The target is a NADAR domain-containing protein from Bacillota.

Target sequence: MYINTYSNHYQQTIDHFHGAYAFLSNFYPSRIYYRGYWYANNEAAFQAQKTISPKEQLQFTKLRNPKDAKKLGREVQLRSDWESVKLMYMYEICMCKFMQNPTLCKALLATGNCHLVEGNNWGDYFWGSVNGHGENHLGKILMDIRAKLQFEC

Starting binder sequence: QITARKFLISFLEFLERIVPGKGGKQLKRYIRELAKADPETFKELEEEVFKDIEKNLKREIRKNFEVYQ

Computed backbone of the complex, before any changes:
């Protein structure tokens, strides 16, 4: 367990979404229903929101490998308002994941009050953190959802 | 279960907790209005919220990551 040095009280930190904590990653297998479609993981659902074309969105419902979803997401006609909506889509998709998969919901609650950080080495400072630096929006979203679902798993 | 309206409101409540001052007050107003809106008004408010986020709140959201340190 890690002590989070960014807090006024000592708090344990989970800073890696792999191994025992792989279920926190958007790549983790989790069947979700979101805005009319079933997806095999959060990544597929999230990348599908980059386009407003139902034809392009449907392609993501067929992908089980999150790497394929990420690749396809770079090829769609990117909606002009993507940067203003992407945080909302990630929040809602993460909420769907834990509400619709009770075992994952219980695993999320089992992290207690731990600070959650998507630590990474591929340069993602928006969703996570690289060497202790980043906005960690995915971690912030997960902690908010954990609090909102604590009586609903 | 949770509707699109409830999802958006939950998201704005999340933003409200991390955005100080006038931005937070504006988000509280949006939450109240979205909760009561008919479908046409809801669509218009949703668009307004995201335009406001892009223009006025984006910098404040990013700056408040220190609250979680």
């Amino acid at each position: 367990m890690y002590i989070n040095t960014y807090s006024n009280h000592y708090q344990q930190t989970i800073d890696h979404f792999h191994g025992a904590y792989a279920f926190l990653s958007n790549f983790y297998p989790s069947r979700i229903y979101y805005r009319g479609y079933w997806y095999a993981n959060n990544e597929a659902a999230f990348q599908a929101q980059k386009t407003i074309s139902p034809k392009e969105q449907l392609q993501f419902t067929k992908l089980r490998n999150p790497k394929d979803a990420k690749k396809l997401g770079r090829e769609v006609q990117l909606r002009s308002d993507w940067e203003s909506v992407k945080l909302m889509y990630m929040y809602e998709i993460c909420m769907c994941k834990f509400m619709q998969n009770p075992t994952l919901c219980k695993a999320l609650l089992a992290t207690g009050n731990c600070h959650l950080v998507e630590g990474n080495n591929w340069g993602d400072y928006f969703w996570g953190s690289v060497n202790g630096h980043g906005e960690n929006h995915l971690g912030k979203i997960l902690m908010d959802i954990r609090a909102k679902l604590q009586f609903e798993c | 279960q949770i509707t699109a309206r409830k999802f958006l409101i939950s998201f704005l409540e999340f933003l409200e907790r991390i955005v100080p001052g006038k931005g937070g007050k504006q988000l509280k107003r949006y939450i109240r209005e979205l909760a009561k809106a008919d479908p046409e008004t809801f669509k218009e408010l949703e668009e307004e919220v995201f335009k406001d986020i892009e223009k006025n709140l984006k910098r404040e959201i990013r700056k408040n990551f220190e609250v979680y340190q």

Every structure and every binding outcome described here was computed; nothing was measured in a laboratory.

## Candidate 1: positions 7, 8 and 14

The first candidate carried three substitutions in the binder's first helix: phenylalanine 7 to arginine, leucine 8 to lysine and phenylalanine 14 to tyrosine. It was predicted to bind far more weakly than the parent sequence, here the starting design, which stayed in place. In the parent, Phe7 lay against the target's Tyr34, Glu92 and Cys96, Leu8 made slight contact with Met88 and Glu92, and Phe14 packed on Tyr91, Lys140, Ile141 and Asp144. The model gave no reliable placement for the new side chains. Two new positive charges and an added hydroxyl probably suited these largely greasy contacts poorly, but the three effects cannot be separated.

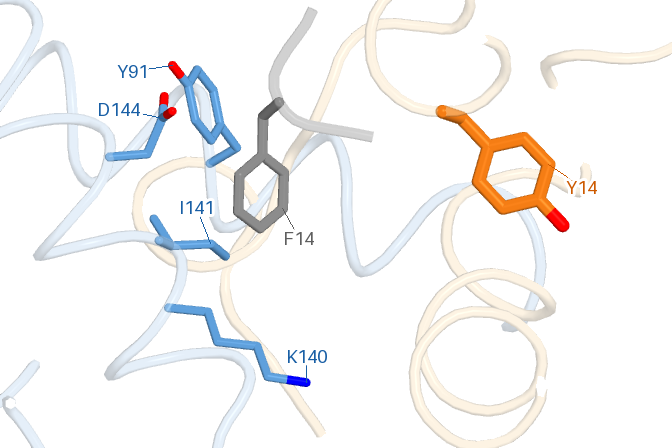
Phenylalanine 14 to tyrosine, laid onto the parent's pose, with the old side chain gray, the new one orange and the target's Tyr91, Lys140, Ile141 and Asp144 blue. In every panel, a dashed line is a polar contact in that particular model; the discussion ignores those that don't recur across predictions.

## Candidate 2: position 15

Next came a single substitution in the same helix, leucine 15 to lysine. Computed binding went down plainly, and the parent sequence was kept. Leu15 had only grazed the target's Leu87, and the model could not place Lys15 with confidence. With nothing else changed, the drop belongs to this substitution. A likely reason is that a charged side chain is a poor neighbor for leucine.

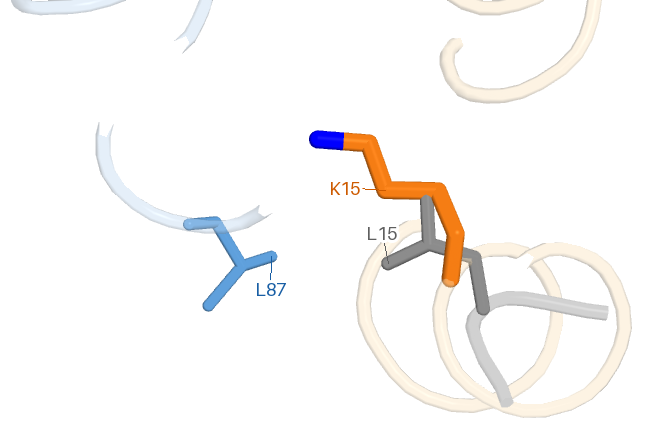
Leucine 15 to lysine, near the target's Leu87.

## Candidate 3: positions 11 and 14

Here phenylalanine 11 went to histidine and phenylalanine 14 to serine. The pair came out far behind the parent sequence in the prediction and was dropped. Phe11 had packed on the target's Leu87, Met88 and Tyr91, while Phe14 covered Tyr91, Lys140, Ile141 and Asp144. The new complex had no dependable pose. Both replacements are more polar and smaller than phenylalanine, so lost greasy contact is a reasonable inference, though the two shares remain unknown.

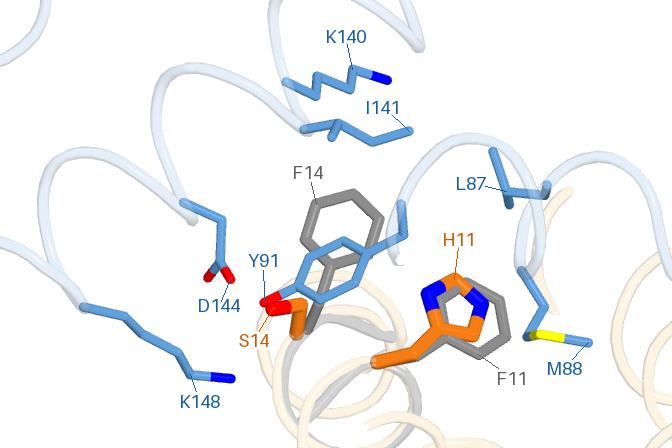
Phenylalanine 11 to histidine and phenylalanine 14 to serine, laid onto the parent's pose, with the target's Leu87, Met88, Tyr91, Lys140, Ile141, Asp144 and Lys148.

## Candidate 4: positions 8 and 13

This candidate combined leucine 8 to lysine with glutamic acid 13 to glutamine. Together they were predicted to be very harmful, and the parent sequence carried on. Glu13 had formed a salt bridge with the target's Lys148; glutamine has no charge with which to keep it. Leu8 had touched Met88 and Glu92 only lightly. No trustworthy pose emerged, so the lost salt bridge is one plausible cause, not an isolated one.

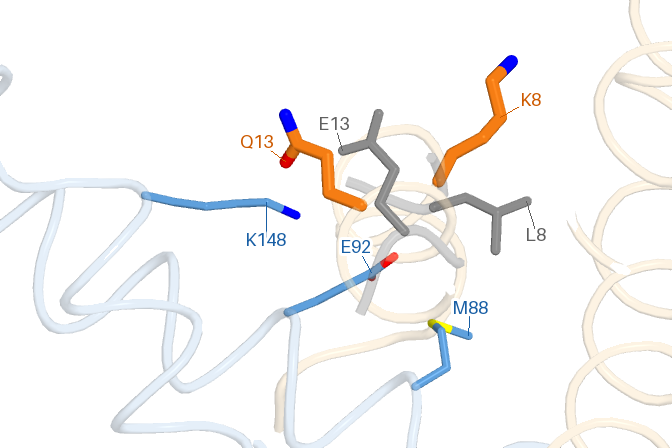
Leucine 8 to lysine and glutamic acid 13 to glutamine, laid onto the parent's pose, with the target's Met88, Glu92 and Lys148.

## Candidate 5: positions 11 and 15

The substitutions were phenylalanine 11 to valine and leucine 15 to tyrosine. This was a plainly poorer predicted binder than the parent sequence, which remained unchanged. Valine is still greasy, but it is smaller than phenylalanine and has no aromatic ring, so it probably covered less of Leu87, Met88 and Tyr91 on the target. The model's placement was uncertain, and Tyr15, beside Leu87, may have contributed too.

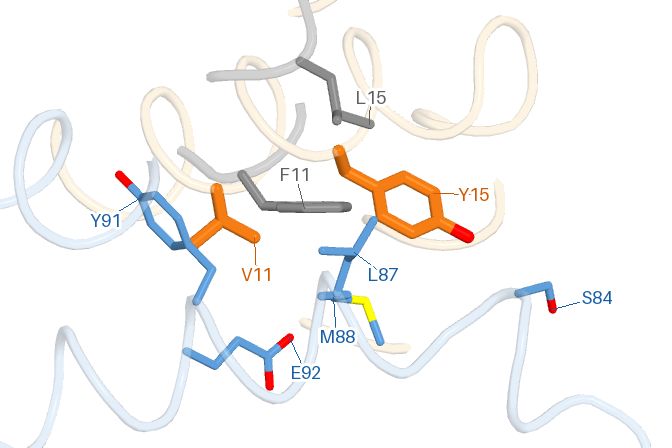
Phenylalanine 11 to valine and leucine 15 to tyrosine, with the target's Ser84, Leu87, Met88, Tyr91 and Glu92.

## Candidate 6: positions 2 and 7

Isoleucine 2, in the loop before the first helix, went to valine, and phenylalanine 7 to aspartic acid. Predicted binding was plainly weaker, and the parent sequence held its place. Ile2 had packed on the target's Met99, and Phe7 on Tyr34, Glu92 and Cys96. Neither new contact could be read with confidence. Asp7 put a negative charge where Phe7 had met Glu92, also negative, so repulsion may have played a part; valine's share is unknown.

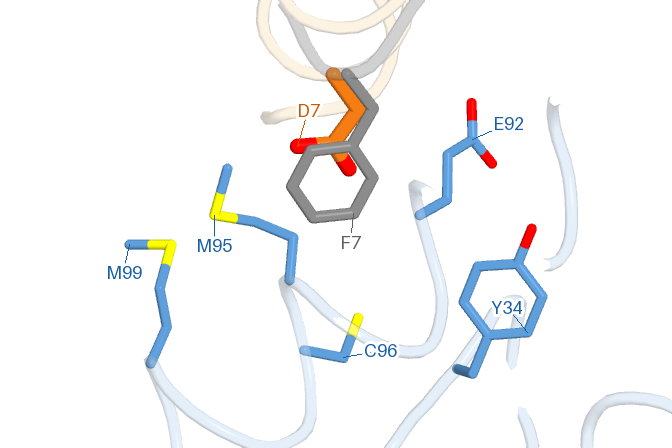
Phenylalanine 7 to aspartic acid, with the target's Tyr34, Glu92, Met95, Cys96 and Met99.

## Candidate 7: positions 14 and 62

Phenylalanine 14 went to aspartic acid, and arginine 62, in the third helix, to tyrosine. The prediction put this candidate far behind the parent sequence, so neither substitution was carried forward. Phe14 had packed on the target's Tyr91, Lys140, Ile141 and Asp144, whereas Arg62 had only brushed Glu135. The pose was unreliable. Aspartic acid gives up the greasy ring and adds a charge like that of Asp144, a likely but unproven cause.

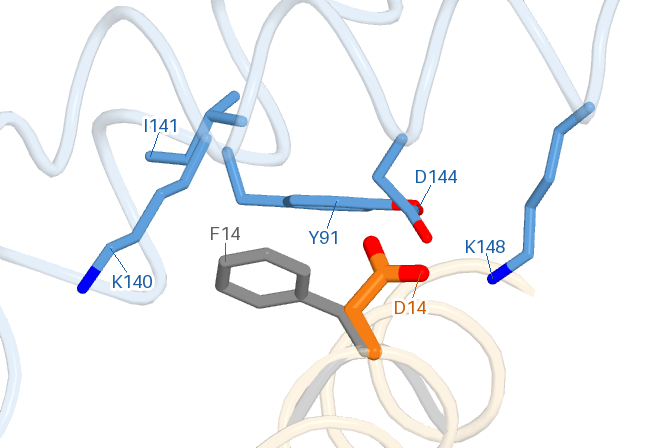
Phenylalanine 14 to aspartic acid, laid onto the parent's pose, with the target's Tyr91, Lys140, Ile141, Asp144 and Lys148.

## Candidate 8: positions 53 and 54

Two neighbors in the third helix changed: isoleucine 53 to leucine and glutamic acid 54 to glutamine. The pair was predicted to bind more tightly, by a plain margin, and became the new parent sequence. Gln54 stayed packed on the target's Ser84, as Glu54 had been. Leu53 held no steady contact, where Ile53 had just reached Ser84, and Phe50 let go of Val85. These contacts do not explain the gain, nor do they show which substitution mattered.

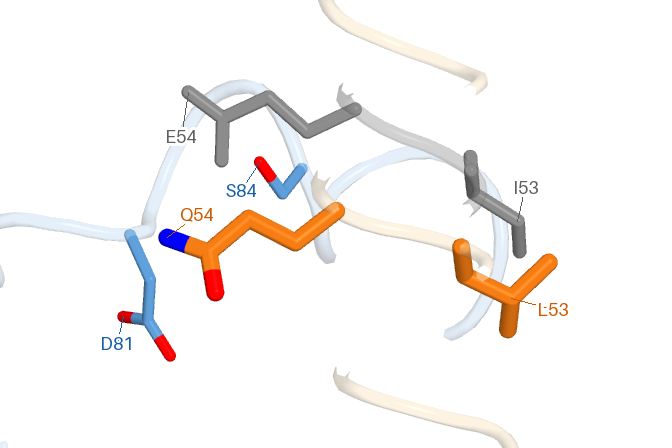
Isoleucine 53 to leucine and glutamic acid 54 to glutamine, with the target's Asp81 and Ser84.

## Candidate 9: positions 1 and 66

Glutamine 1, in the opening loop, went to methionine, and glutamic acid 66, late in the third helix, to lysine. Computed binding barely moved, and the parent sequence was retained without them. Neither position had a steady target contact before or after. Phe7 picked up packing on the target's Tyr34, but with no visible benefit in the prediction.

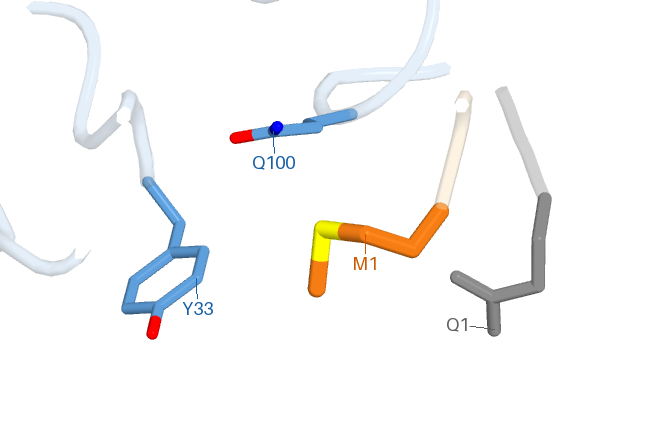
Glutamine 1 to methionine, with the target's Tyr33 and Gln100.

## Candidate 10: position 68

One substitution, tyrosine 68 to isoleucine, was made in the loop at the binder's far end. It was predicted to be harmless, about level with the parent sequence, and was not carried forward. Neither side chain held a steady contact with the target, so there was little at this position to lose or gain.

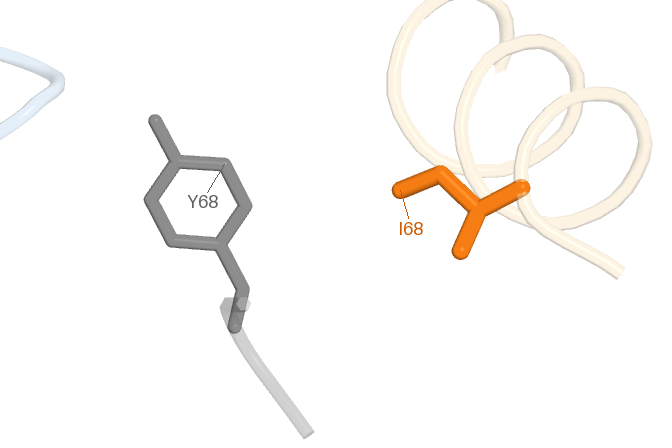
Tyrosine 68 to isoleucine, with the old binder laid onto the new pose and no target residue close enough to be drawn.

## Candidate 11: positions 8 and 11

Leucine 8 went to methionine and phenylalanine 11 to lysine. This was a far poorer predicted binder, and the parent sequence stood. Leu8 had no steady contact in this parent, while Phe11 still packed on the target's Leu87, Met88 and Tyr91. Losing that greasy ring for a charged chain is the likelier problem, although the pose was too uncertain to confirm it.

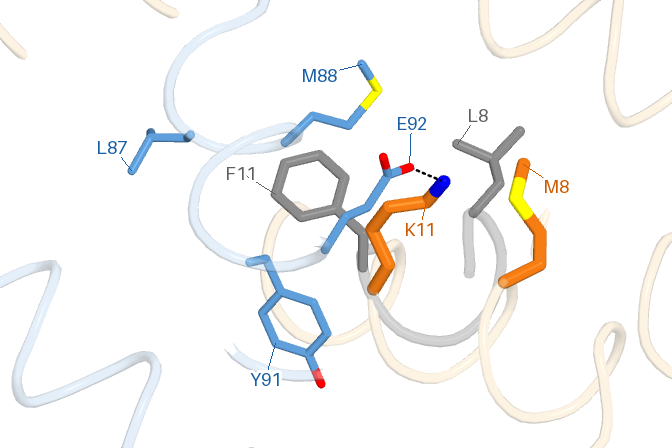
Leucine 8 to methionine and phenylalanine 11 to lysine, with the target's Leu87, Met88, Tyr91 and Glu92.

## Candidate 12: positions 14 and 57

Phenylalanine 14 went to serine, and leucine 57, in the third helix, to phenylalanine. The prediction was for much weaker binding, and the parent sequence was left as it was. Phe14 had covered Leu87, Tyr91, Lys140, Ile141 and Asp144 on the target; Leu57 had packed on Ser84. Serine is too small and polar to replace that coverage, which probably hurt. No firm pose showed what Phe57 did.

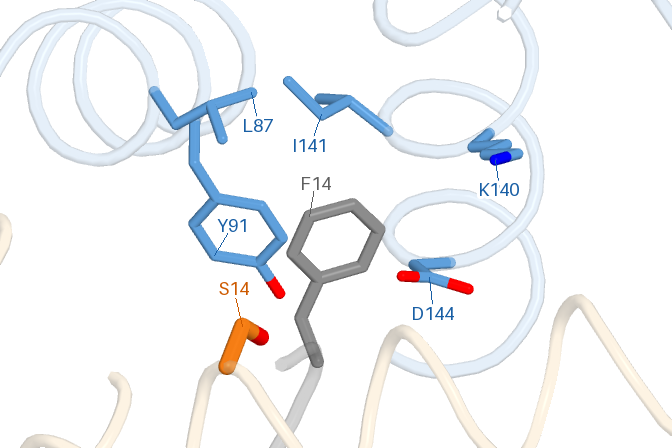
Phenylalanine 14 to serine, with the target's Leu87, Tyr91, Lys140, Ile141 and Asp144.

## Candidate 13: positions 11, 65 and 68

Three substitutions came together: phenylalanine 11 to arginine, phenylalanine 65 to leucine and tyrosine 68 to lysine. Computed binding fell a long way, and the parent sequence was kept. Only Phe11 had steady target contacts, on Leu87, Met88 and Tyr91, so its replacement by a charged side chain is the likelier cause. Without a reliable pose, the other two cannot be cleared.

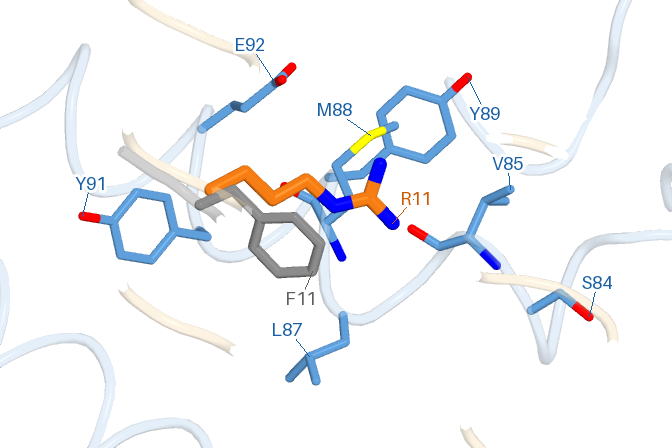
Phenylalanine 11 to arginine, laid onto the parent's pose, with the target's Ser84, Val85, Leu87, Met88, Tyr89, Tyr91 and Glu92.

## Candidate 14: positions 1, 7 and 66

Glutamine 1 to methionine and glutamic acid 66 to lysine returned, now joined by phenylalanine 7 to leucine. This candidate came out far ahead in the prediction and became the parent sequence. Leu7 packed on the target's Tyr34, Glu92, Met95 and Cys96, where Phe7 had held only the last two. The binder's pose shifted: Met1 reached Tyr33 and Gln100, Lys66 reached Glu135, and Phe65 met Leu87 and His137, with its backbone hydrogen-bonding to Lys140. Some contacts were lost, including that of Leu57 with Ser84. Since candidate 9 had the other two substitutions and gained nothing, leucine 7 made the difference in their presence, perhaps because its smaller side chain fits better.

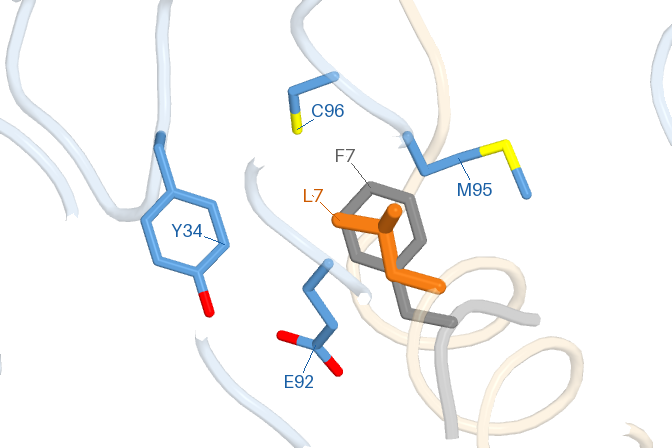
Phenylalanine 7 to leucine, with the target's Tyr34, Glu92, Met95 and Cys96.

## Candidate 15: positions 10 and 11

Serine 10 went to glutamic acid and phenylalanine 11 to methionine. Together they were predicted to be very harmful, and the parent sequence continued. Glu10 did form a salt bridge with the target's Lys148, and Glu46 gained one with Arg35. But the backbone hydrogen bond from position 10 to Tyr91 was gone, Met11 no longer packed on Leu87, and Phe14 lost Lys140. The new charge pairs evidently did not make up for the losses in the computation, though the two substitutions were not tested apart.

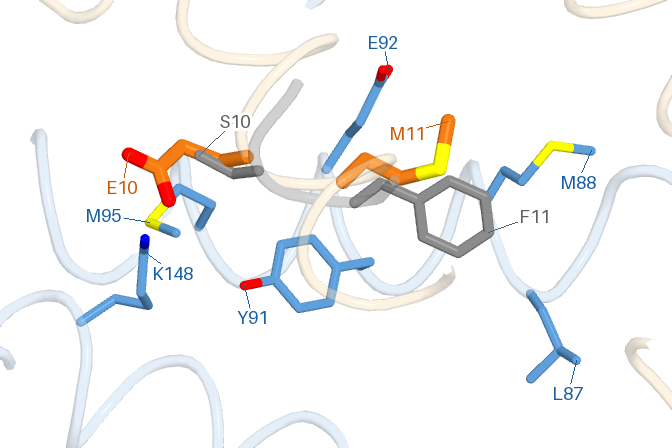
Serine 10 to glutamic acid and phenylalanine 11 to methionine, with the target's Leu87, Met88, Tyr91, Glu92, Met95 and Lys148.

## Candidate 16: position 65

A single substitution was made in the third helix, phenylalanine 65 to methionine. It was predicted to be helpful, plainly so, and was carried forward. Met65 kept everything Phe65 had: packing on the target's Leu87 and His137, and the backbone hydrogen bond to Lys140. The gain belongs to this substitution, but the contacts do not explain it.

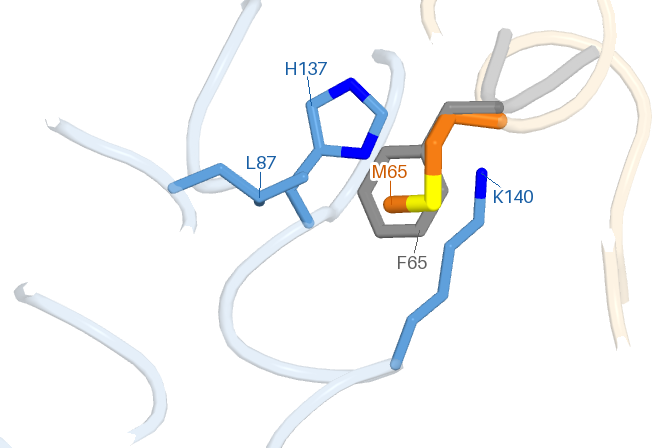
Phenylalanine 65 to methionine, with the target's Leu87, His137 and Lys140.

## The final design

The overall best was candidate 16, predicted to bind far more tightly than the starting design. It differs by Met1, Leu7, Leu53, Gln54, Met65 and Lys66.

Final binder sequence: MITARKLLISFLEFLERIVPGKGGKQLKRYIRELAKADPETFKELEEEVFKDLQKNLKREIRKNMKVYQ

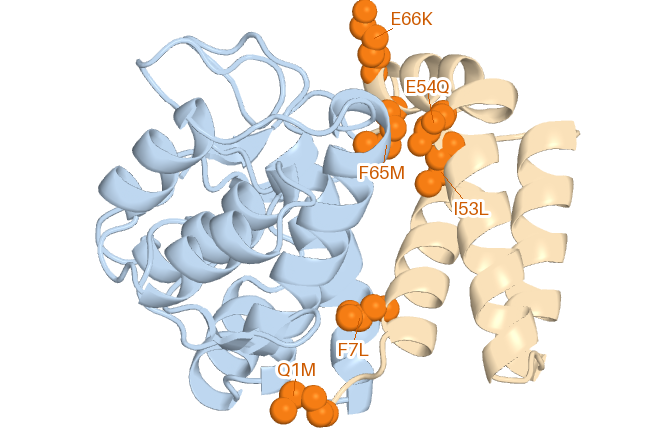
The whole final complex, with the target pale blue, the binder pale orange and the side chains that differ from the start shown as orange spheres.

## What this target wants from a binder

The predictions favor a greasy face on the first helix, set against the target's Leu87, Met88, Tyr91, Met95 and Cys96. Phenylalanine is the side chain to keep at 11 and 14. Histidine, valine, lysine, arginine and methionine at 11, and tyrosine, serine and aspartic acid at 14, all appeared in weaker predicted binders, though always alongside other substitutions. Position 7 favors leucine over phenylalanine, at least with Met1 and Lys66 present; arginine and aspartic acid there appeared only in losing combinations. Leucine 15 should stay greasy, since lysine alone was predicted to hurt.

Around that face, charges should match. Glu13 pairs with the target's Lys148 and Arg17 with Asp144, while Arg62 and Lys66 sit by Glu135. These are sensible to keep, but none was tested alone. An added salt bridge is no substitute for the core, as candidate 15 suggests.

On the third helix, methionine is favored at 65, and the leucine 53 and glutamine 54 pair is worth keeping as a unit. Position 68 tolerated isoleucine in an earlier pose, but Tyr68 touches Lys140 in the final one, so that freedom may no longer hold. Above all, the predictions advise against placing charged or small polar side chains in the greasy center.